The starting design is a helical minibinder of 63 residues that lays its first two helices against Immunity protein 26 from Verrucomicrobiota.

Target sequence, possibly a single domain of the protein: MKPFSKILKVKLLQLGDYVAIPRFDGRYVHARIYKGAVGIFSGRHDEPQALERLLGKTPRKFYYYCSLPGGRYQKDWVFIGRVPFEDAEAMWPPAMSTTDGIYKTKPQVYWKGGFMDVTEEELKGKQPWIVHGFTALQEVVSGTYKDPWKKLRRRPADSPA

Starting binder sequence: PTLQQVIDHRDLVLELMEEGASNDVMDEAYALARYAKQQSTDPEIIKVAEEIMKKTSEYIAKN

Predicted starting complex, target first:
């Protein structure tokens, strides 16, 4: 038995990794590591699920993360499995609408590390571009997140999904 | 973004600091201000966005 396998797995999380994230209520949500973001699968489970249950599913929500000290919440994440993305394009989260934030501007998405002008039709169905620290991410997956920026948003459609 | 939007954001950040908001909230404020700076060429908007980035960094360093 290797003495650091849990710690090393958290510190060695890589693109394509599947993880279970413990919620405050003790149940789990599952996620996949994308470039710069975490893709969250639907569903809450009493235990971490086997990799086979996650393969072929698409995450329902994506959250970019801002820098946080230490990665403390990553230490509590349970490693499920590592599956390389098919190619370099597949590792990117989907394009996300930037017009739903507190700085509403022209129609725009965040896509592959940059901002790109789009039409209003092209925004249809895009998740809002949301950047969270790990604490906020933990609250979101636990269902306890309270949006501190709510009063700056002009319309309900600008709220995080 | 507009100048009024970054001013409103700054004012809310200062209010949240007085209320003792967590460093995670201030990290989010920083990221939002950086976005506003990146999306603007208006020096007045950039100045306010940079003020937010500076104040949130100082807050995080103290807490």
């Amino acid at each position: 038995m290797k003495p650091f396998s849990k710690i090393l797995k958290v510190k060695l999380l890589q693109l394509g990794d599947y993880v279970a994230i413990p919620r405050f209520d003790g149940r789990y949500v599952h996620a996949r590591i994308y470039k710069g973001a975490v893709g969250i699968f639907s569903g809450r489970h009493d235990e971490p699920q086997a990799l086979e249950r996650l393969l072929g599913k698409t995450p329902r929500k994506f959250y970019y993360y801002c820098s946080l000290p230490g990665g403390r919440y990553q230490k509590d994440w349970v490693f499920i499995g590592r599956v390389p993305f098919e190619d370099a394009e597949a590792m990117w989260p989907p394009a996300m609408s930037t017009t739903d934030g507190i700085y509403k501007t022209k129609p725009q998405v965040y896509w592959k590390g940059g901002f790109m002008d789009v039409t209003e039709e092209e925004l249809k169905g895009k998740q809002p571009w949301i950047v969270h620290g790990f604490t906020a991410l933990q609250e979101v997956v636990s269902g306890t997140y309270k949006d501190p920026w709510k009063k700056l948003r002009r319309r309900p459609a600008d709220s995080p999904a | 973004p507009t100048l009024q939007q970054v001013i409103d954001h700054r004012d809310l950040v200062l209010e949240l600091m007085e209320e003792g908001a967590s460093n995670d909230v201030m990290d989010e404020a920083y990221a939002l201000a950086r976005y506003a700076k990146q999306q603007s060429t208006d020096p007045e908007i950039i100045k306010v966005a940079e003020e937010i980035m500076k104040k949130t960094s100082e807050y995080i360093a103290k807490n």

All structures here are computed, and the effect of each substitution is inferred from a predicted interface rather than measured.

In the starting model, the target's Trp149 is surrounded by the binder's His9, Leu12, Val13 and Leu16 from helix 1 and Val25, Glu28, Ala29 and Leu32 from helix 2. Another target loop residue, Tyr103, meets the binder's N-terminal region and the far end of helix 2. Each candidate is made from the best design so far, called the baseline, and compared with it.

The first candidate combines H9F and E28R. The binder's His9 touches the target's Ile102, Trp149 and Leu152 and hydrogen-bonds to Tyr103, while Glu28 hydrogen-bonds to the target's His132, Tyr145 and Trp149. Predicted binding is much weaker. No reliable pose emerges, so the cause is uncertain, though both substitutions alter hydrogen-bonding groups and one reverses a charge.

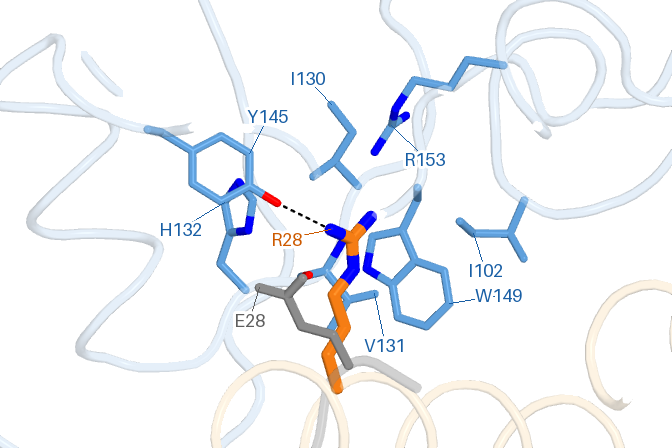
E28R near the target's His132, Tyr145 and Trp149, with the old side chain gray, the new one orange and target residues blue. Only one of the repeated predictions is pictured each time, with dashes for its possible hydrogen bonds; a bond that most other predictions lack is treated as absent in the text.

V6A trims a helix 1 valine that rests against the target's Tyr103. The substitution is predicted to improve binding and joins the baseline. Ala6 only grazes the tyrosine, and the binder's Glu28 gains close contact with the target's His132. A smaller side chain may let the helices settle more comfortably.

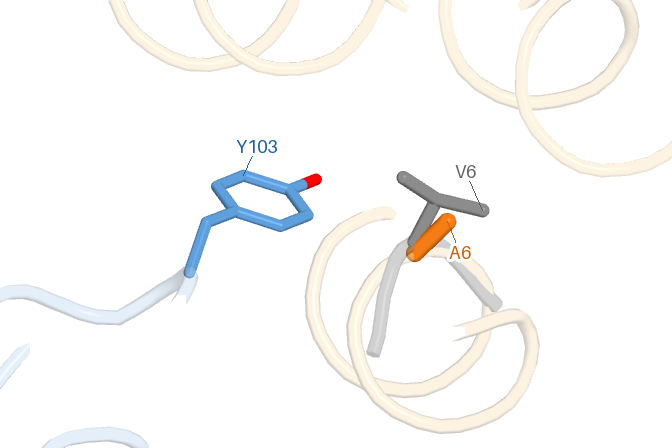
V6A beside the target's Tyr103.

L12H replaces a helix 1 leucine lying against the target's Trp149, Lys151 and Leu152. It is expected to reduce affinity sharply. His12 keeps those neighbors and hydrogen-bonds to the backbone of the target's Pro148, but the binder's Asp24, Asp27 and Glu28 lose contacts. A polar ring probably suits this largely nonpolar patch poorly and may shift helix 2.

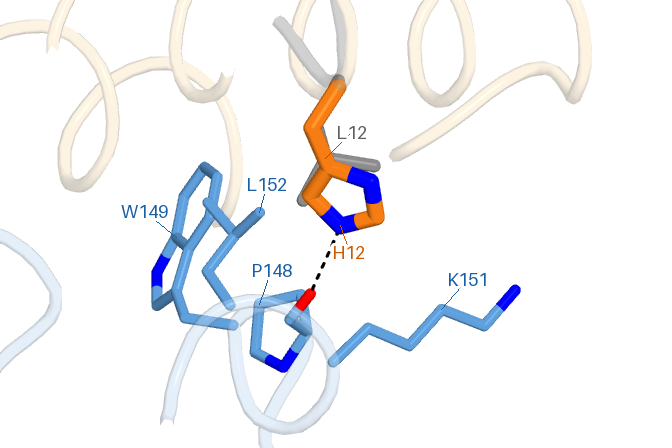
L12H among the target's Pro148, Trp149, Lys151 and Leu152.

In helix 2, A36K puts a long, charged side chain where alanine touches the target's Tyr103. The predicted effect is negative. Lys36 still meets Tyr103, but the binder's Pro1 and Tyr35 no longer do, and Tyr35 gains contact with the target's Tyr110 and Val131. The added bulk seems to disturb the fit around Tyr103.

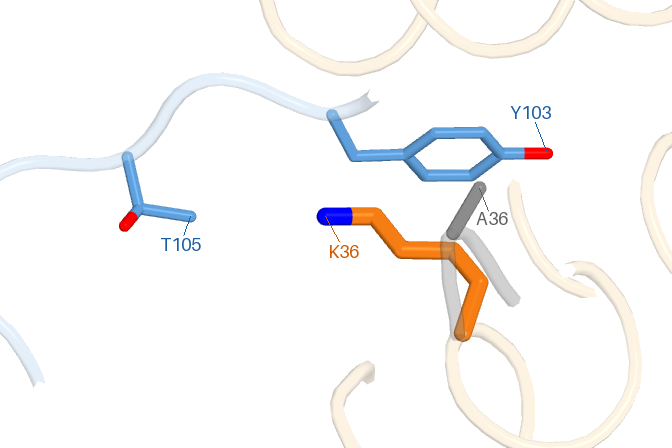
A36K with the target's Tyr103 and Thr105.

A6I enlarges the alanine that brushes the target's Tyr103. This is predicted to impair binding. Ile6 makes fuller contact with the ring, but the binder's Tyr35 loses its hydrogen bond to the target's Gln108 and its contact with Thr105. Since alanine also outperforms valine, a branched side chain may crowd this spot.

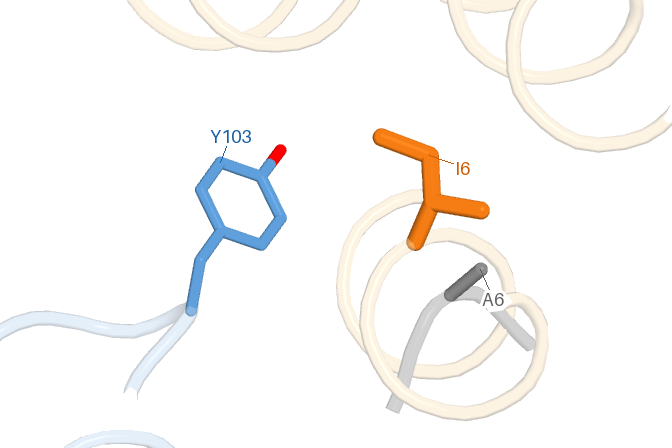
A6I next to the target's Tyr103.

The next candidate pairs E15I with E28R. Glu15, in helix 1, forms a salt bridge with the target's Lys151, and in this baseline Glu28 hydrogen-bonds to the target's His132, Trp149 and Gly133 backbone. The pair is predicted to be strongly deleterious, and the binder cannot be placed with confidence. Isoleucine cannot form the salt bridge and arginine cannot accept hydrogen bonds as glutamate does, so either could be responsible.

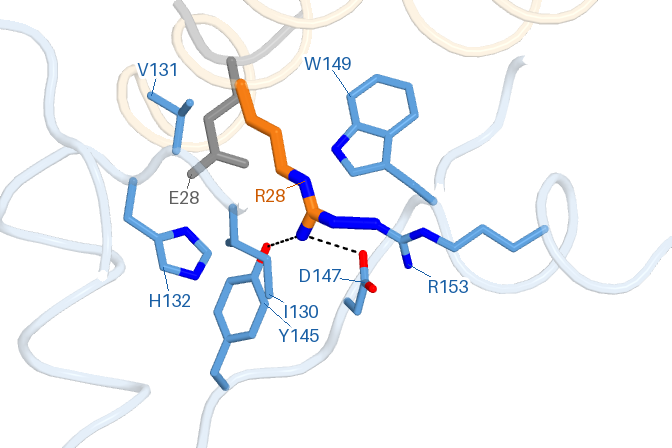
E28R near the target's His132, Trp149 and Arg153.

Another candidate joins H9F to E28Q, changing the histidine bonded to the target's Tyr103 and the glutamate bonded to its His132, Gly133 and Trp149. Predicted binding is far weaker. Phe9 keeps the same neighbors without the hydrogen bond. Gln28 still bonds to His132 and Trp149, but its backbone partner switches from Gly133 to Val131, and the binder's Leu32 parts from Trp149. An amide may be a poor stand-in for the carboxylate, though this candidate does not separate the two substitutions.

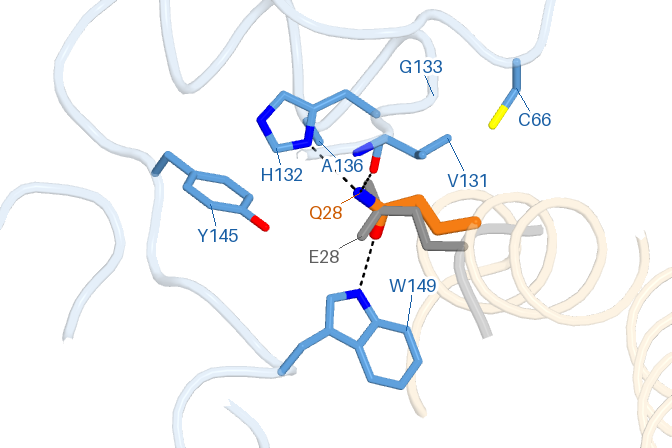
E28Q with the target's Val131, His132, Gly133 and Trp149.

E28D keeps the charge but shortens the side chain that reaches the target's His132, Gly133 and Trp149. A large loss of affinity is expected. Asp28 touches Trp149 but makes none of glutamate's hydrogen bonds. Charge alone appears insufficient, and the carboxylate probably needs the extra methylene to reach its partners.

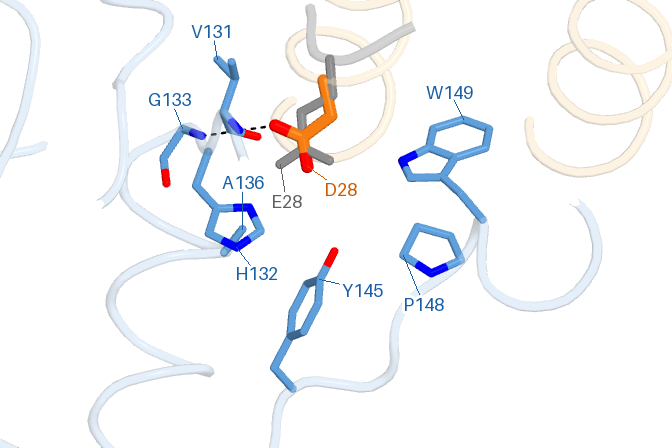
E28D beside the target's His132, Gly133 and Trp149.

A6L, E28W and A36I come together, enlarging two alanines beside the target's Tyr103 and replacing the glutamate bonded to its His132 and Trp149. The predicted effect is strongly negative. There is no dependable model of the complex to inspect. Crowding and lost hydrogen bonds are both plausible, but no single substitution can be blamed.

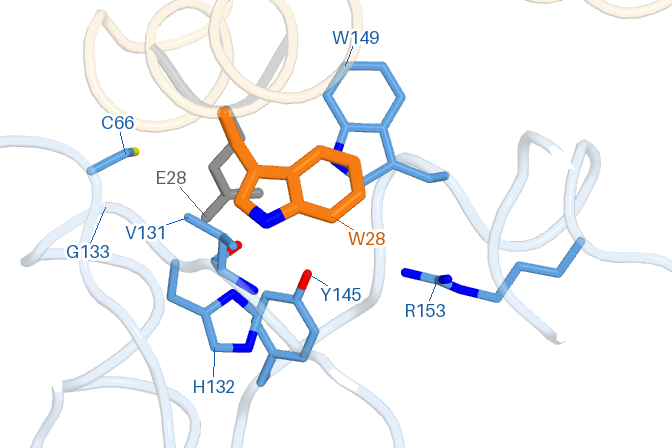
E28W laid onto the earlier design's pose, near the target's His132, Tyr145 and Trp149.

H9F now appears alone, replacing the histidine that sits among the target's Ile102, Trp149 and Leu152 and bonds to Tyr103. It is predicted to impair binding. Phe9 fills the same site without the hydrogen bond, and the binder's Tyr35 leaves the target's Tyr103 and Thr105, so histidine's polarity may help position this region. The setback is milder than with E28Q included, suggesting that glutamine carries its own cost.

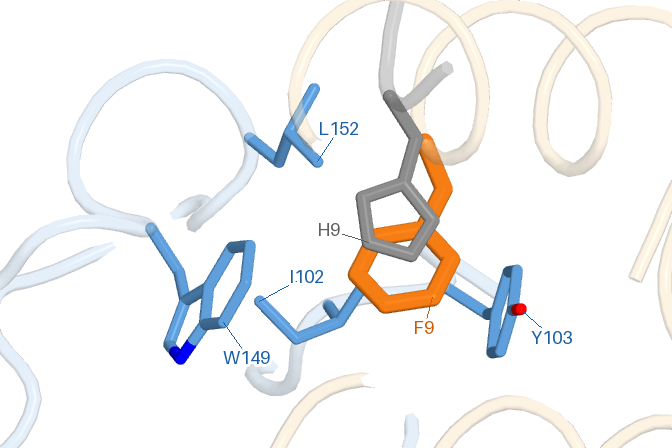
H9F among the target's Ile102, Tyr103, Trp149 and Leu152.

At the binder's N-terminus, P1L replaces a proline that leans on the target's Tyr103. Predicted binding is weaker. Leu1 touches the same tyrosine and nothing else changes, so the contacts do not explain the result.

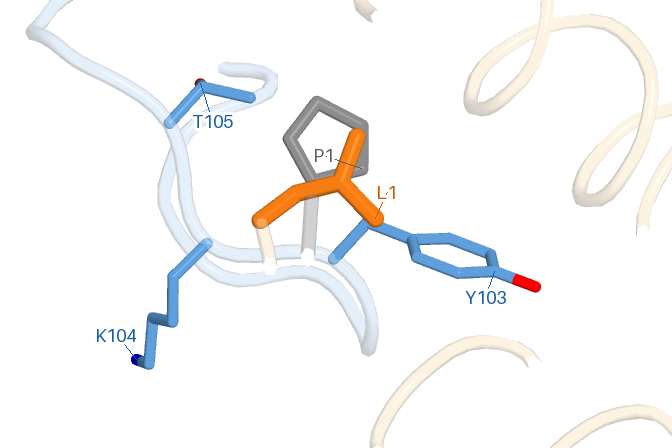
P1L with the target's Tyr103, Lys104 and Thr105.

V13M and I52A alter a helix 1 valine in contact with the target's Trp149 and a helix 3 isoleucine that just reaches its Tyr103. Together they are expected to reduce affinity greatly. Met13 scarcely meets Trp149 and Ala52 has no consistent target contact. The binder's Val25 also loses Trp149, and its His9 loses Leu152. Either a poorer fit around the tryptophan or looser packing between the binder's helices could account for this.

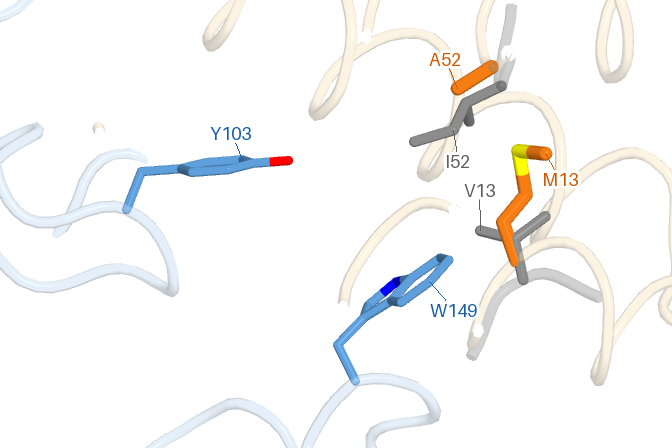
V13M and I52A with the target's Trp149 and Tyr103.

H9L puts an aliphatic side chain in place of the histidine lying between the target's Tyr103 and Trp149. It is predicted to be highly deleterious, with no trustworthy pose. Leucine fares worse than phenylalanine, which hints that a flat ring matters here as well as polarity.

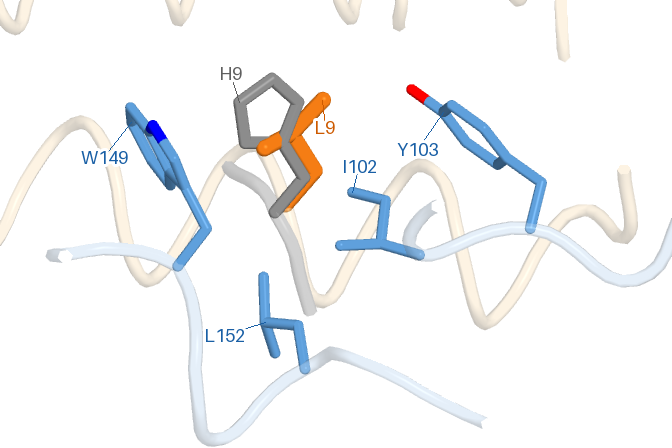
H9L near the target's Ile102, Tyr103, Trp149 and Leu152.

P1I with E15Y changes the proline on the target's Tyr103 and the glutamate paired with its Lys151. Predicted binding is much weaker, and the binder's placement is unresolved. Loss of the salt bridge may contribute, but leucine at position 1 is unfavorable by itself, so isoleucine may share the blame.

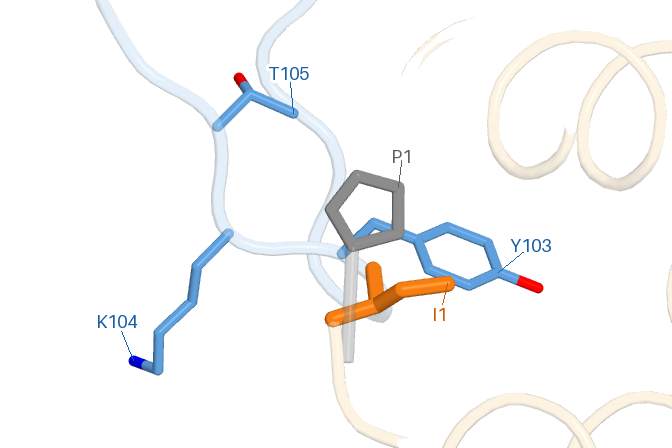
P1I beside the target's Tyr103, Lys104 and Thr105.

P1M and Q5E replace the terminal proline and a helix 1 glutamine, both touching the target's Tyr103. The pair is expected to enhance affinity and is carried forward with V6A. Both new residues keep the tyrosine contact and hydrogen-bond to the backbone of the target's Lys104, Met1 through its own backbone. Glu5 also lies against that lysine, where a negative charge should be welcome. The pair seems to grip this loop better, though neither can be credited alone.

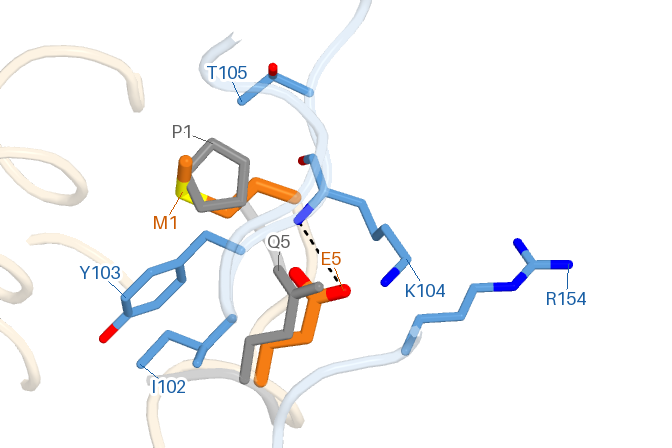
Q5E and P1M along the target's Tyr103, Lys104 and Thr105.

A6I, D8N and A31S change three residues in only glancing contact with the target: Ala6 with Tyr103, Asp8 with Leu152, and Ala31, in helix 2, with Val131. The combination is predicted to impair binding severely. Ile6 presses closer to Tyr103, Asn8 stays marginal, and Ser31 skims the target's Cys66 and Val131. These small changes do not explain so large a loss, although A6I is already unfavorable alone on the earlier baseline.

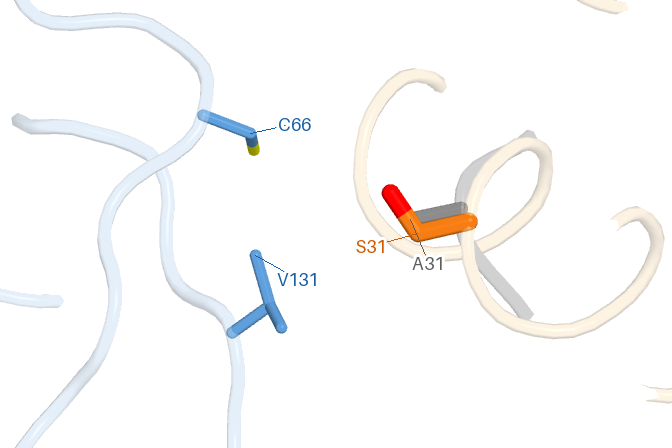
A31S near the target's Cys66 and Val131.

A6K and L16V both fall in helix 1, where Ala6 lightly touches the target's Tyr103 and Leu16 covers its Pro148 and Trp149. The predicted effect is large and negative, and no convincing complex forms in the model. Lysine may crowd the tyrosine and valine may fall short of the tryptophan, but neither is tested alone.

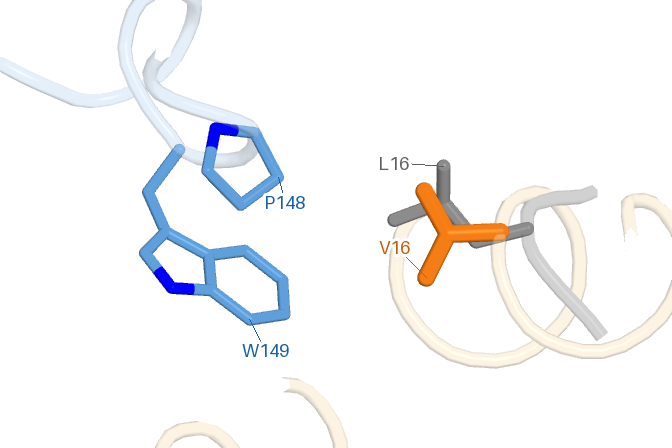
L16V beside the target's Pro148 and Trp149.

E18K, L32Q and Q38E form the next candidate. Glu18 in helix 1 has no stable target contact, while in helix 2 Leu32 lies against the target's Ile102 and Trp149 and Gln38 brushes its Phe115. Predicted binding is stronger, and all three enter the baseline. Gln32 keeps leucine's neighbors, adds the target's Val131 and makes a backbone hydrogen bond to Tyr103. The binder's N-terminus rearranges too: Met1 bonds to the target's Gln108 instead of Lys104, Thr2 and Glu5 engage Thr105, and His9 lets go of Tyr103. Lys18 and Glu38 make no lasting target contact, so Gln32 is the most obvious contributor, but the charge changes could also matter.

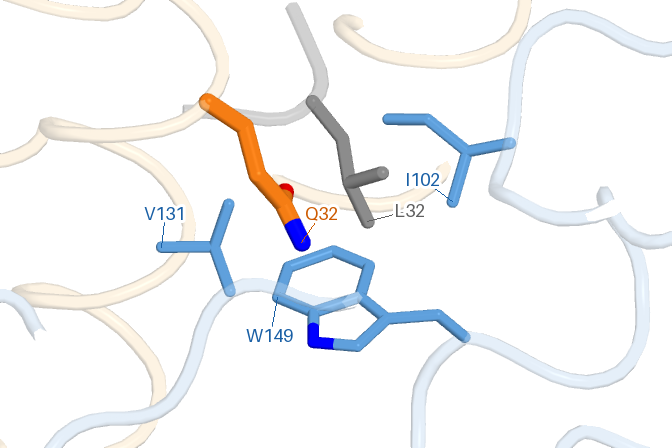
L32Q among the target's Ile102, Val131 and Trp149.

E28D returns on this baseline, where Glu28 touches the target's Val131 and bonds to its His132, Gly133 and Trp149. The substitution is expected to reduce affinity steeply. Asp28 keeps only the bond to Trp149. The binder's His9 regains the target's Tyr103, but the new N-terminal contacts with Thr105 and Gln108 disappear. Insufficient reach is again the likely reason.

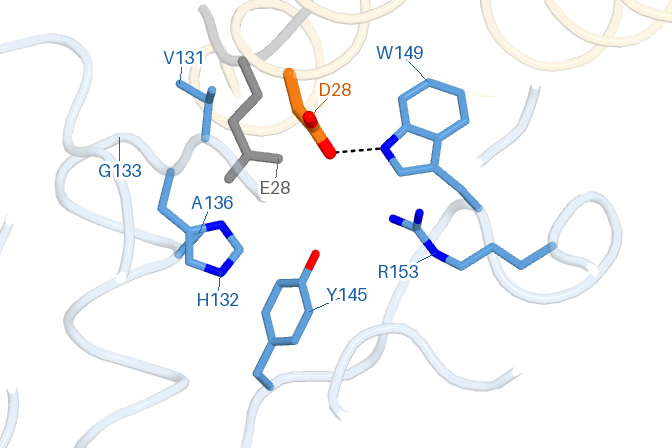
E28D with the target's Val131, His132, Gly133 and Trp149.

The best design overall carries P1M, Q5E, V6A, E18K, L32Q and Q38E. Its predicted binding is far stronger than that of the starting design, and its interface is modelled with confidence.

Final binder sequence: MTLQEAIDHRDLVLELMKEGASNDVMDEAYAQARYAKEQSTDPEIIKVAEEIMKKTSEYIAKN

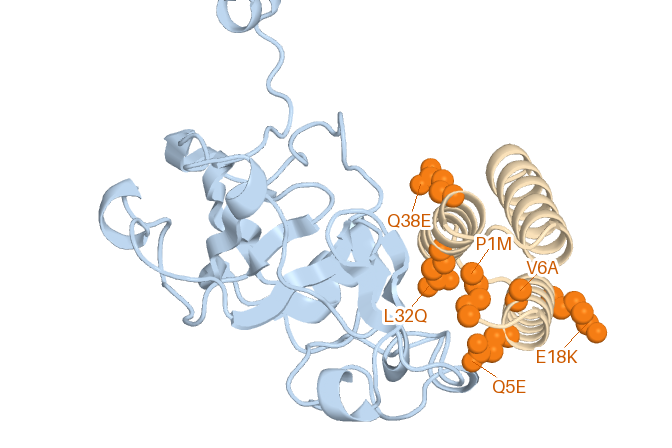
The final complex, with the target pale blue, the binder pale orange and side chains that differ from the start as orange spheres.

The predictions favor a binder that encloses the target's Trp149 and makes well-placed hydrogen bonds around it. The clearest preference is for glutamate at binder position 28, long enough to reach the target's His132, Gly133 backbone and Trp149 together. Histidine is preferred at position 9 over phenylalanine or leucine. The binder's Leu12, Val13, Leu16, Val25 and Ala29 supply the nonpolar cover, although only Leu12 is tested alone. Its Glu15 keeps the salt bridge to the target's Lys151, while Asp24, Tyr35 and Gln39 extend the helix 2 interface and are never varied.

Along the target's loop from Ile102 to Thr105, the predictions favor a small alanine at binder position 6, Met1 together with Glu5, and Gln32 in the company of Lys18 and Glu38. They disfavor bulk at position 6, lysine at 36, leucine at 1, histidine at 12 and even a conservative shortening of Glu28. An added local contact is no guarantee of stronger predicted binding, particularly when contacts elsewhere are lost with it.